User: The target is the DUF488 domain-containing protein from Corynebacterium.

Target sequence: MITTEKIHDQPAEGEGTRILVDRLWPRGVKKATAPVDEWLKGLAPSPELRKDWGHDPARFSEFADRYRSELDERLAAYKDTDTSGDDGDSSGSDSDSEVSQVGEMRDRAASGENIILVFAAKDRVFNHAVVLKAWLDEHTR

Starting minibinder sequence: MSMKEAVELADDHVKDVNATHKMSPGEIYNDLNTAKELLIYANLFIDDLEKSGDKSEEAKRYYALLLEKRAQLKKVIKKLQ

Computed backbone of the complex, before any changes:
Amino acid sequence: MITTEKIHDQPAEGEGTRILVDRLWPRGVKKATAPVDEWLKGLAPSPELRKDWGHDPARFSEFADRYRSELDERLAAYKDTDTSGDDGDSSGSDSDSEVSQVGEMRDRAASGENIILVFAAKDRVFNHAVVLKAWLDEHTR
Amino acid sequence: MSMKEAVELADDHVKDVNATHKMSPGEIYNDLNTAKELLIYANLFIDDLEKSGDKSEEAKRYYALLLEKRAQLKKVIKKLQ
């Protein structure tokens, strides 16, 4: 089951892995006490897309389409690298992290893990976590 | 992200890192990643201003600020590596 949660809200009771899906650590949140289990910035929109969107709710549909395309590309790349059976990559690259984080998150969701996508955006409706939840739901039926 | 937000976040982060006396490995990793991300935004806006040819006083002011923050972010990254 996949849900979304704004980081500044009181954490909901219940089971689930709390995964922060922002590229920047939220302002005013202490790292030592944050209700965040993992920080997976590779799940977030690219910096270029975030800059271009400017968090304009009137352009949310355009943003969502572009973000879904980014996620599709990362998942496709993940599937291709698994067929290479290659080596030499010790990880740590931002593009490699984005590919592995999206691919592995999709697989974790498909295996039935309870996931709470944590976000910092002020708008609870028009944000990237809502798009990511829908994308994961569609890819894990 | 606007240019104003990018400058403000970079300024805040540089000040926070410079004021911190002692950091755990996890804090260093997080602050290093934040500085690298803010550097990406600074470069994107600097590139936009250079390509646009915008000569307004506002564009000139933000260009100078972004160059200054880029230099400060590079120093933070070097310090934390």

All structures and binding changes here are computed predictions, not measurements.

The first round is L44->M, in the binder's second helix, where the leucine rests against target P47, E48 and K51. What happens?

Expert: The mutation is expected to hurt, so the starting design remains the parent, the best design so far on which each round builds. The variant has no reliable predicted placement on the target. Methionine is also hydrophobic, but its flexible chain may fit this helical patch less well than branched leucine.

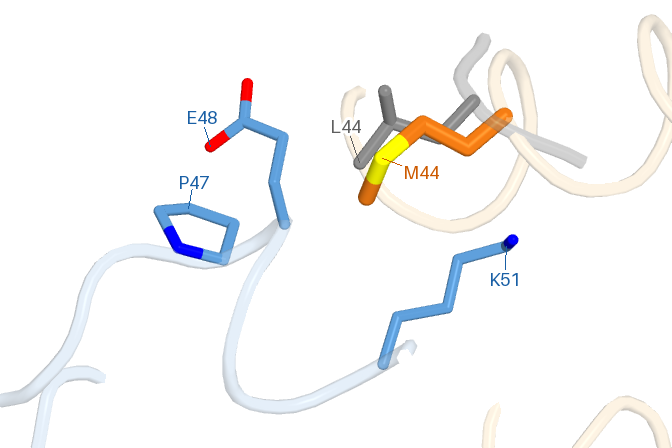
L44->M beside target P47, E48 and K51, with the old side chain in gray, the new one in orange and target residues in blue. Only one of the repeated predictions is pictured each time, with dashes for its possible hydrogen bonds; the discussion ignores those that don't recur across predictions.

User: Binder E37, on the same helix, lies against target R23 and L24 and forms a salt bridge with R23. What about E37->I?

Expert: This is expected to hurt, and E37 stays. How the variant would sit is uncertain, but isoleucine cannot pair with arginine's positive charge, which is a likely cost.

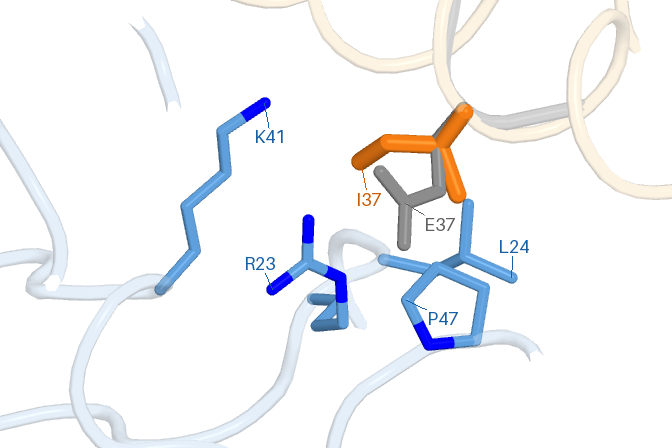
E37->I overlaid on the parent's pose, near target R23, L24, K41 and P47.

User: How does Y41->F fare? This second-helix tyrosine leans on target P47.

Expert: Predicted binding is about the same, so the parent keeps Y41. Phenylalanine retains the ring without the hydroxyl, suggesting that the hydroxyl adds little, though the modelled complex is too uncertain to confirm that.

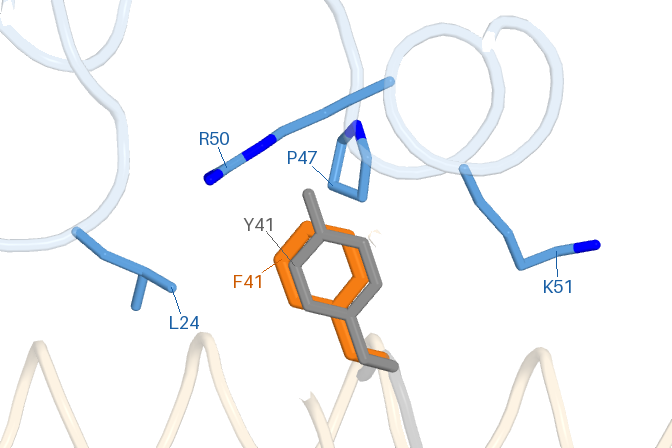
Y41->F with target L24, P47, R50 and K51.

User: Next is D12->S/E37->K. Binder D12, in the first helix, makes a salt bridge with target R27, while E37 pairs with target R23 and touches L24.

Expert: Together they are expected to hurt, and neither is kept. No clear binding arrangement emerges. Both mutations remove an acid facing an arginine, and the lysine may also repel target R23, but their separate effects cannot be told apart.

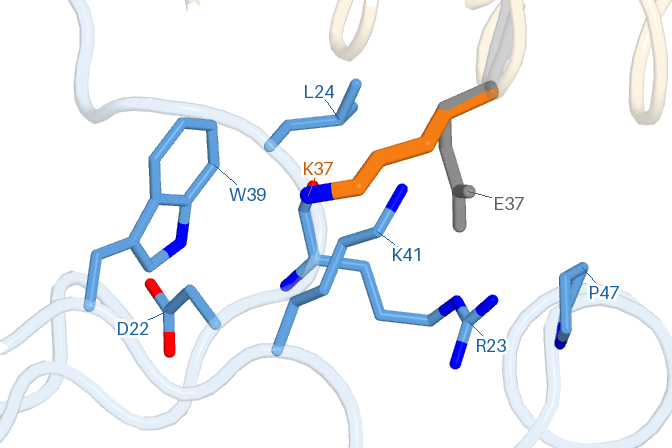
E37->K superimposed on the parent's pose, among target D22, R23, L24, W39, K41 and P47.

User: Early in the second helix, binder N30 contacts target K31 and W39. What does N30->I do?

Expert: It is expected to hurt, leaving the parent as it is. There is no dependable picture of the new contacts. Perhaps this spot prefers a polar amide, or isoleucine's branching near the backbone fits awkwardly.

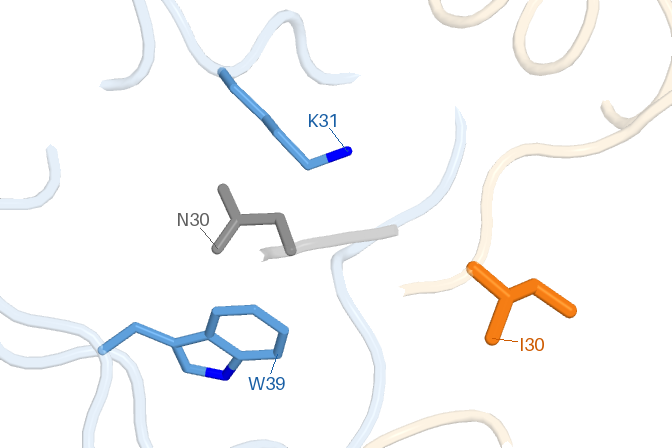
N30->I placed on the parent's pose, beside target K31 and W39.

User: Back at binder Y41, which sits against target P47, what comes of Y41->E?

Expert: Little change is expected, and the mutation is not carried forward. The glutamate forms a salt bridge with target R50, and binder E37 gains one with target K41. These may only offset the lost ring contact, so extra salt bridges need not mean stronger predicted binding.

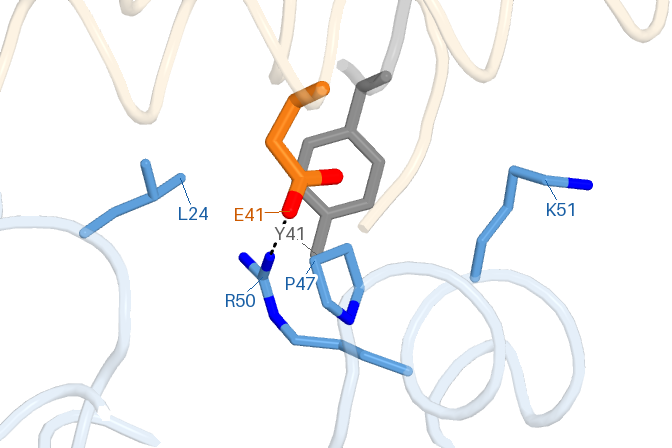
Y41->E alongside target L24, P47, R50 and K51.

User: What about S2->T/D16->Y? S2 is in the binder's opening loop and D16 in its first helix, and neither touches the target consistently.

Expert: The pair is expected to help, and this variant becomes the parent. T2 just grazes target G54, while Y16 has no lasting contact. So slight a touch does not explain the gain, and neither mutation can be credited alone.

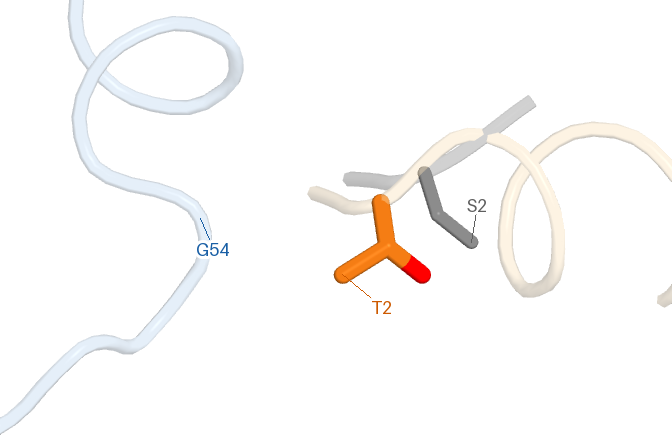
S2->T next to target G54.

User: Binder F45, in the second helix, lies against target K51. How does F45->E compare with this parent?

Expert: It is expected to hurt badly, so F45 stays. The variant cannot be placed with confidence. An acid might seem a natural partner for lysine, but lysine also has a long hydrocarbon stem, and covering that with a ring may matter more here.

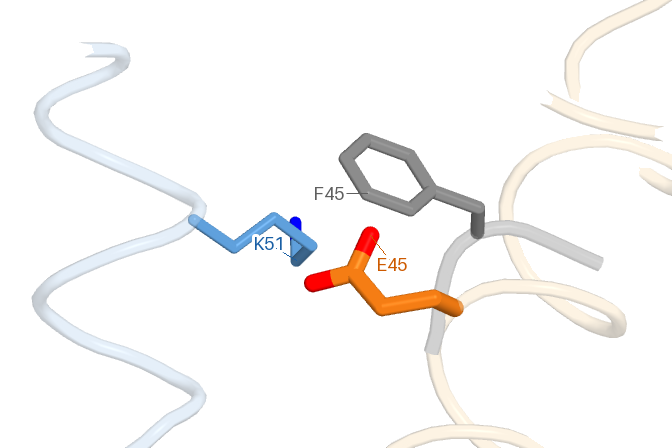
F45->E laid over the parent's pose, by target K51.

User: The next round is T34->M/L44->N, both in the second helix. Binder T34 lightly brushes target L24, W25 and W39, and L44 covers target P47, E48 and K51.

Expert: This combination is expected to hurt a great deal and is dropped. Its bound geometry is unresolved. Asparagine probably gives up leucine's hydrophobic packing, and methionine may crowd the target's loop, but either could account for most of the loss.

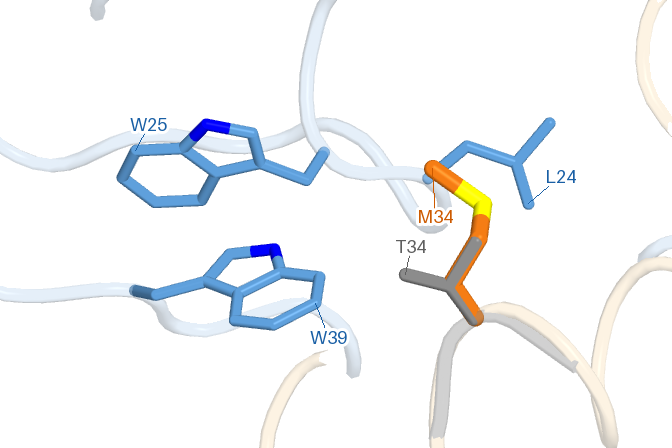
T34->M overlaid on the parent's pose, with target L24, W25 and W39.

User: And D12->L/L44->A? Binder D12 lies along target R27 and pairs with its charge, while L44 meets target P47, E48 and K51.

Expert: These are expected to hurt severely, and the parent stands. With no trustworthy complex to inspect, the likely reasons are a lost charge pair and an alanine too short to fill leucine's place. That fits the other replacements of L44, although this round does not isolate it.

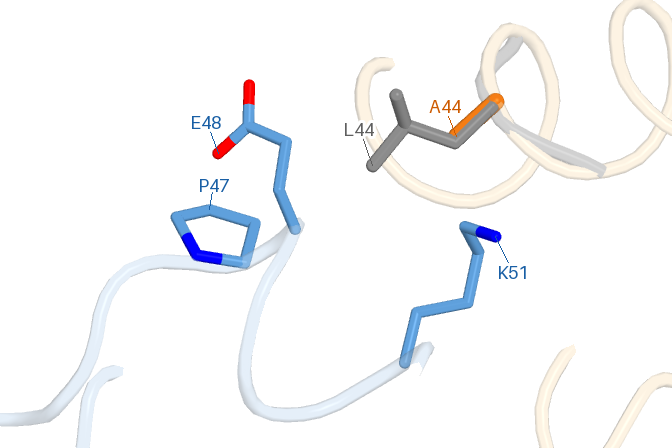
L44->A set onto the parent's pose, facing target P47, E48 and K51.

User: What of D12->Y/Y41->L? It changes the binder's salt-bridge partner for target R27 and its ring on target P47.

Expert: The two are expected to hurt greatly, so neither is adopted. The new contacts are uncertain. Since binder position 41 tolerates phenylalanine and glutamate, suspicion falls on losing D12, but leucine could be a poor fit in its own right.

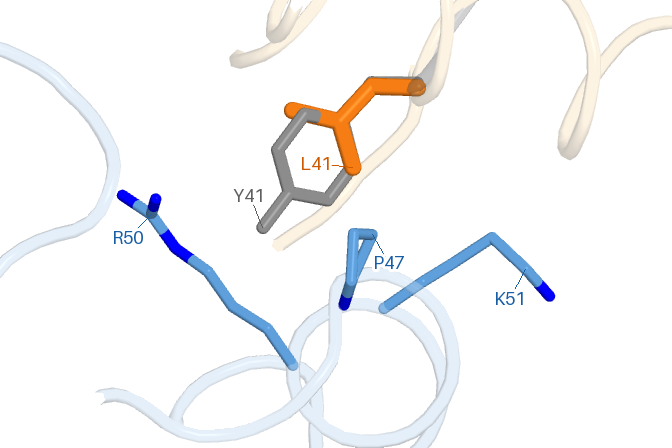
Y41->L near target P47, R50 and K51.

User: Toward the end of the second helix, binder D48 forms a salt bridge with target K51. What is predicted for D48->W?

Expert: Tryptophan there is expected to hurt substantially, and D48 is retained. The prediction settles on no firm arrangement. A bulky neutral ring presumably deprives the lysine of its charge partner and may also get in the way.

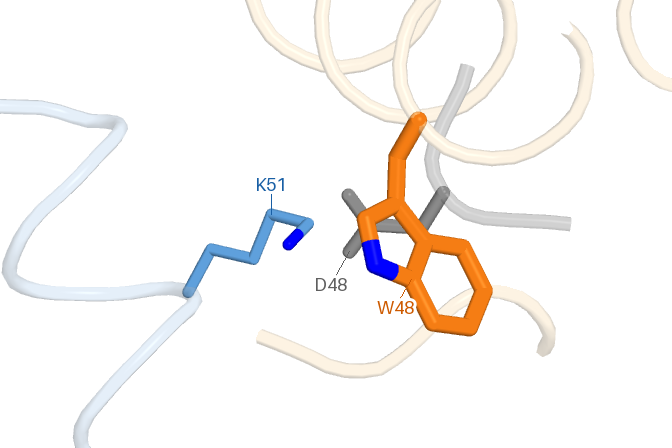
D48->W beside target K51.

User: Binder D31, in the second helix, pairs with target K31 in the starting design but has no stable contact in the current parent. What does D31->E do?

Expert: It is expected to help, and E31 joins T2 and Y16 in the parent. The glutamate only skims target W25. Nearby, binder T34 gains a hydrogen bond to the W25 backbone, while binder N30 loses its contact with target K31. The benefit may be indirect, with the longer acid letting the helix settle differently against the target's loop.

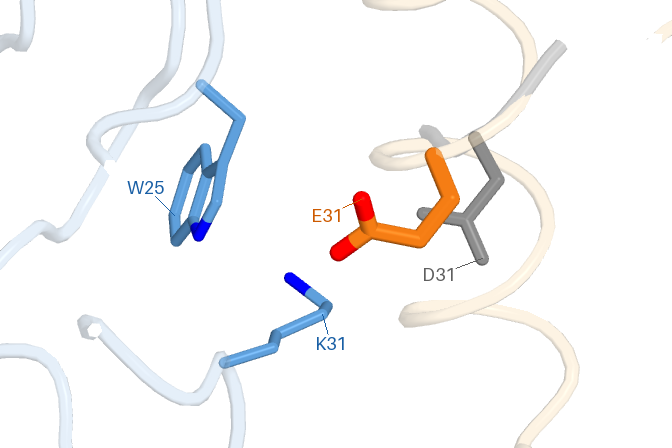
D31->E with target W25 and K31.

User: How about E37->D? In this parent, binder E37 still touches target R23 and L24 and bridges to R23.

Expert: The swap is expected to hurt sharply, so E37 remains. Aspartate keeps those contacts and even adds a salt bridge with target K41. However, binder Y29 loses its packing against target W39, and binder T34 loses its hydrogen bond to the target's W25 backbone. The shorter acid may reach its partners only by pulling the helix out of position.

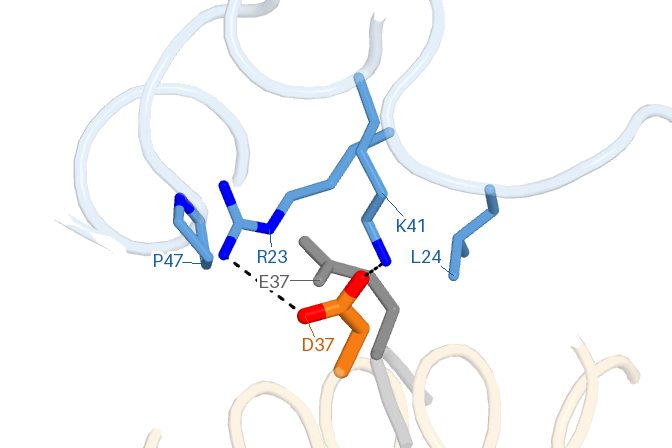
E37->D among target R23, L24, K41 and P47.

User: Its neighbour, binder L38, nestles against target L24. What happens with L38->F?

Expert: That is expected to hurt considerably, and it is set aside. No convincing bound position is found. The larger, rigid ring may not fit where the two leucines meet, even though it is hydrophobic too.

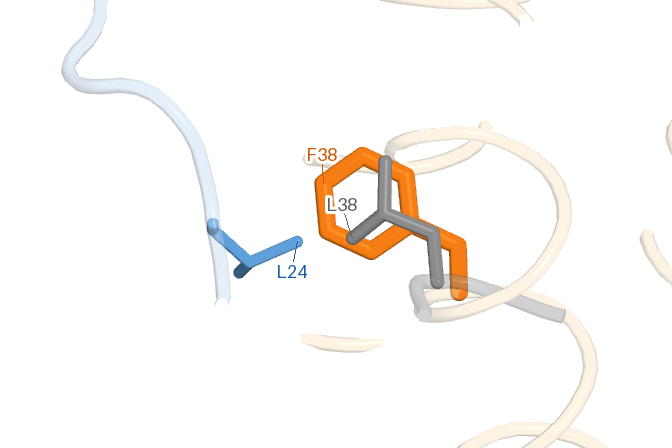
L38->F next to target L24.

User: What does E37->G do to the binder, given the glutamate's contact with target L24 and salt bridge with R23?

Expert: Glycine is expected to hurt heavily, and the parent is unchanged. The variant's placement is doubtful, but removing the side chain eliminates its charge and packing and may loosen the helix. Taken with the isoleucine and aspartate results, this suggests that both charge and reach matter here.

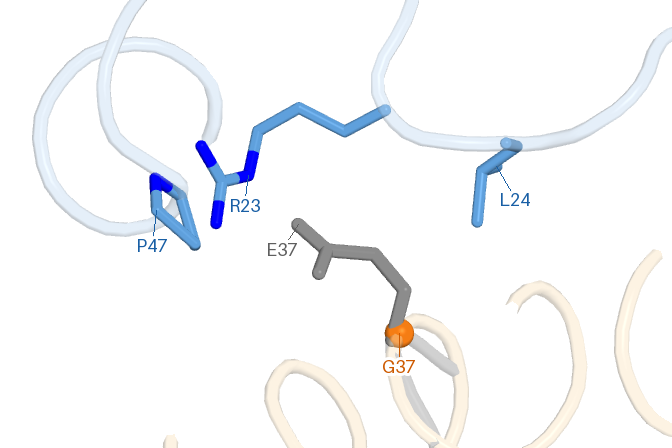
E37->G superimposed on the parent's pose, near target R23, L24 and P47.

User: Binder I40, also in the second helix, presses against target P47. How does I40->M turn out?

Expert: It is expected to hurt by a wide margin, so I40 stays. The methionine's contacts cannot be read reliably. As at binder position 44, a compact branched side chain may suit the proline ring better than a long flexible one.

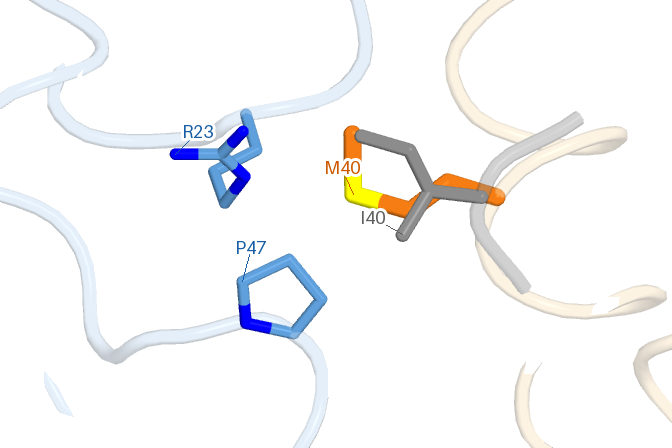
I40->M with target R23 and P47.

User: And T34->N? Binder T34 now rests on target L24 and hydrogen-bonds to the backbone of W25.

Expert: This mutation is expected to help greatly, and it is kept. N34 preserves both contacts and also lies against target W25, while binder N33 gains a hydrogen bond to the backbone of target R23. The amide probably matches this loop better than threonine's short, branched side chain, allowing its neighbour to engage as well.

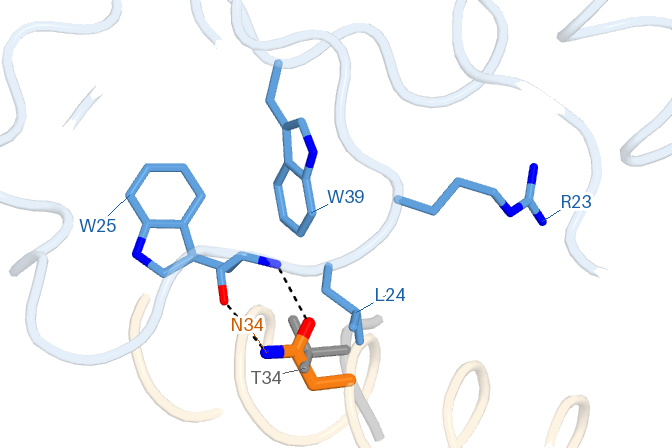
T34->N amid target R23, L24, W25 and W39.

User: Which design is best overall?

Expert: The one carrying S2->T/D16->Y/D31->E/T34->N. Its predicted binding is far better than the starting design's, and its interface is modelled with confidence.

Its sequence: MTMKEAVELADDHVKYVNATHKMSPGEIYNELNNAKELLIYANLFIDDLEKSGDKSEEAKRYYALLLEKRAQLKKVIKKLQ

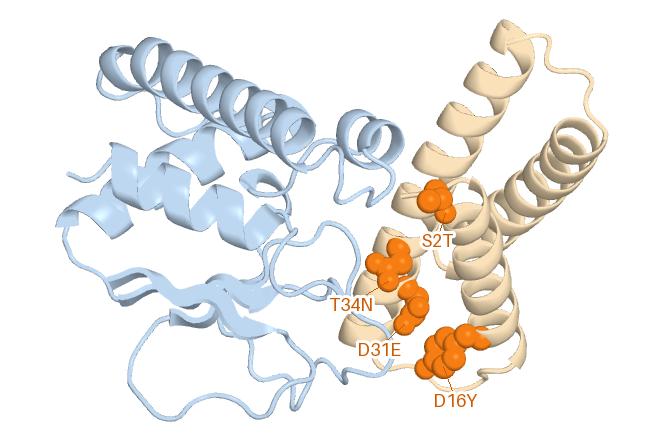
The whole final complex, with the target in pale blue, the binder in pale orange and the side chains that differ from the start as orange spheres.

User: What does this target want from a binder?

Expert: The predictions favor a second helix that spans two patches. At the target's R23, L24 and W25 loop, they favor glutamate at binder position 37 for charge and reach, leucine at 38 for a close hydrophobic fit, and asparagine at 34 for packing and a backbone hydrogen bond. Glutamate is preferred to aspartate at 31, perhaps indirectly. Around these, binder Y29 meets target W39, binder N30 meets target W25, and binder N33 hydrogen-bonds to target R23 and K41.

At the target's helical patch from P47 to K51, they favor branched hydrophobic side chains at binder positions 40 and 44, phenylalanine at 45 and an acid at 48. Position 41 is more forgiving, accepting tyrosine, phenylalanine or glutamate. At the edges, binder M1 makes a backbone hydrogen bond with target R50, and binder T2 rests on target G54, though T2 is favored only as a pair with Y16. Binder D12, against target R27, seems worth keeping, but it is never changed alone.

The predictions argue against shortening or neutralizing the binder's E37, putting methionine at 40 or 44, placing bulky rings at 38 or 48, and trading F45 for an acid. Throughout, they favor side chains of fitting length and shape over simply adding salt bridges.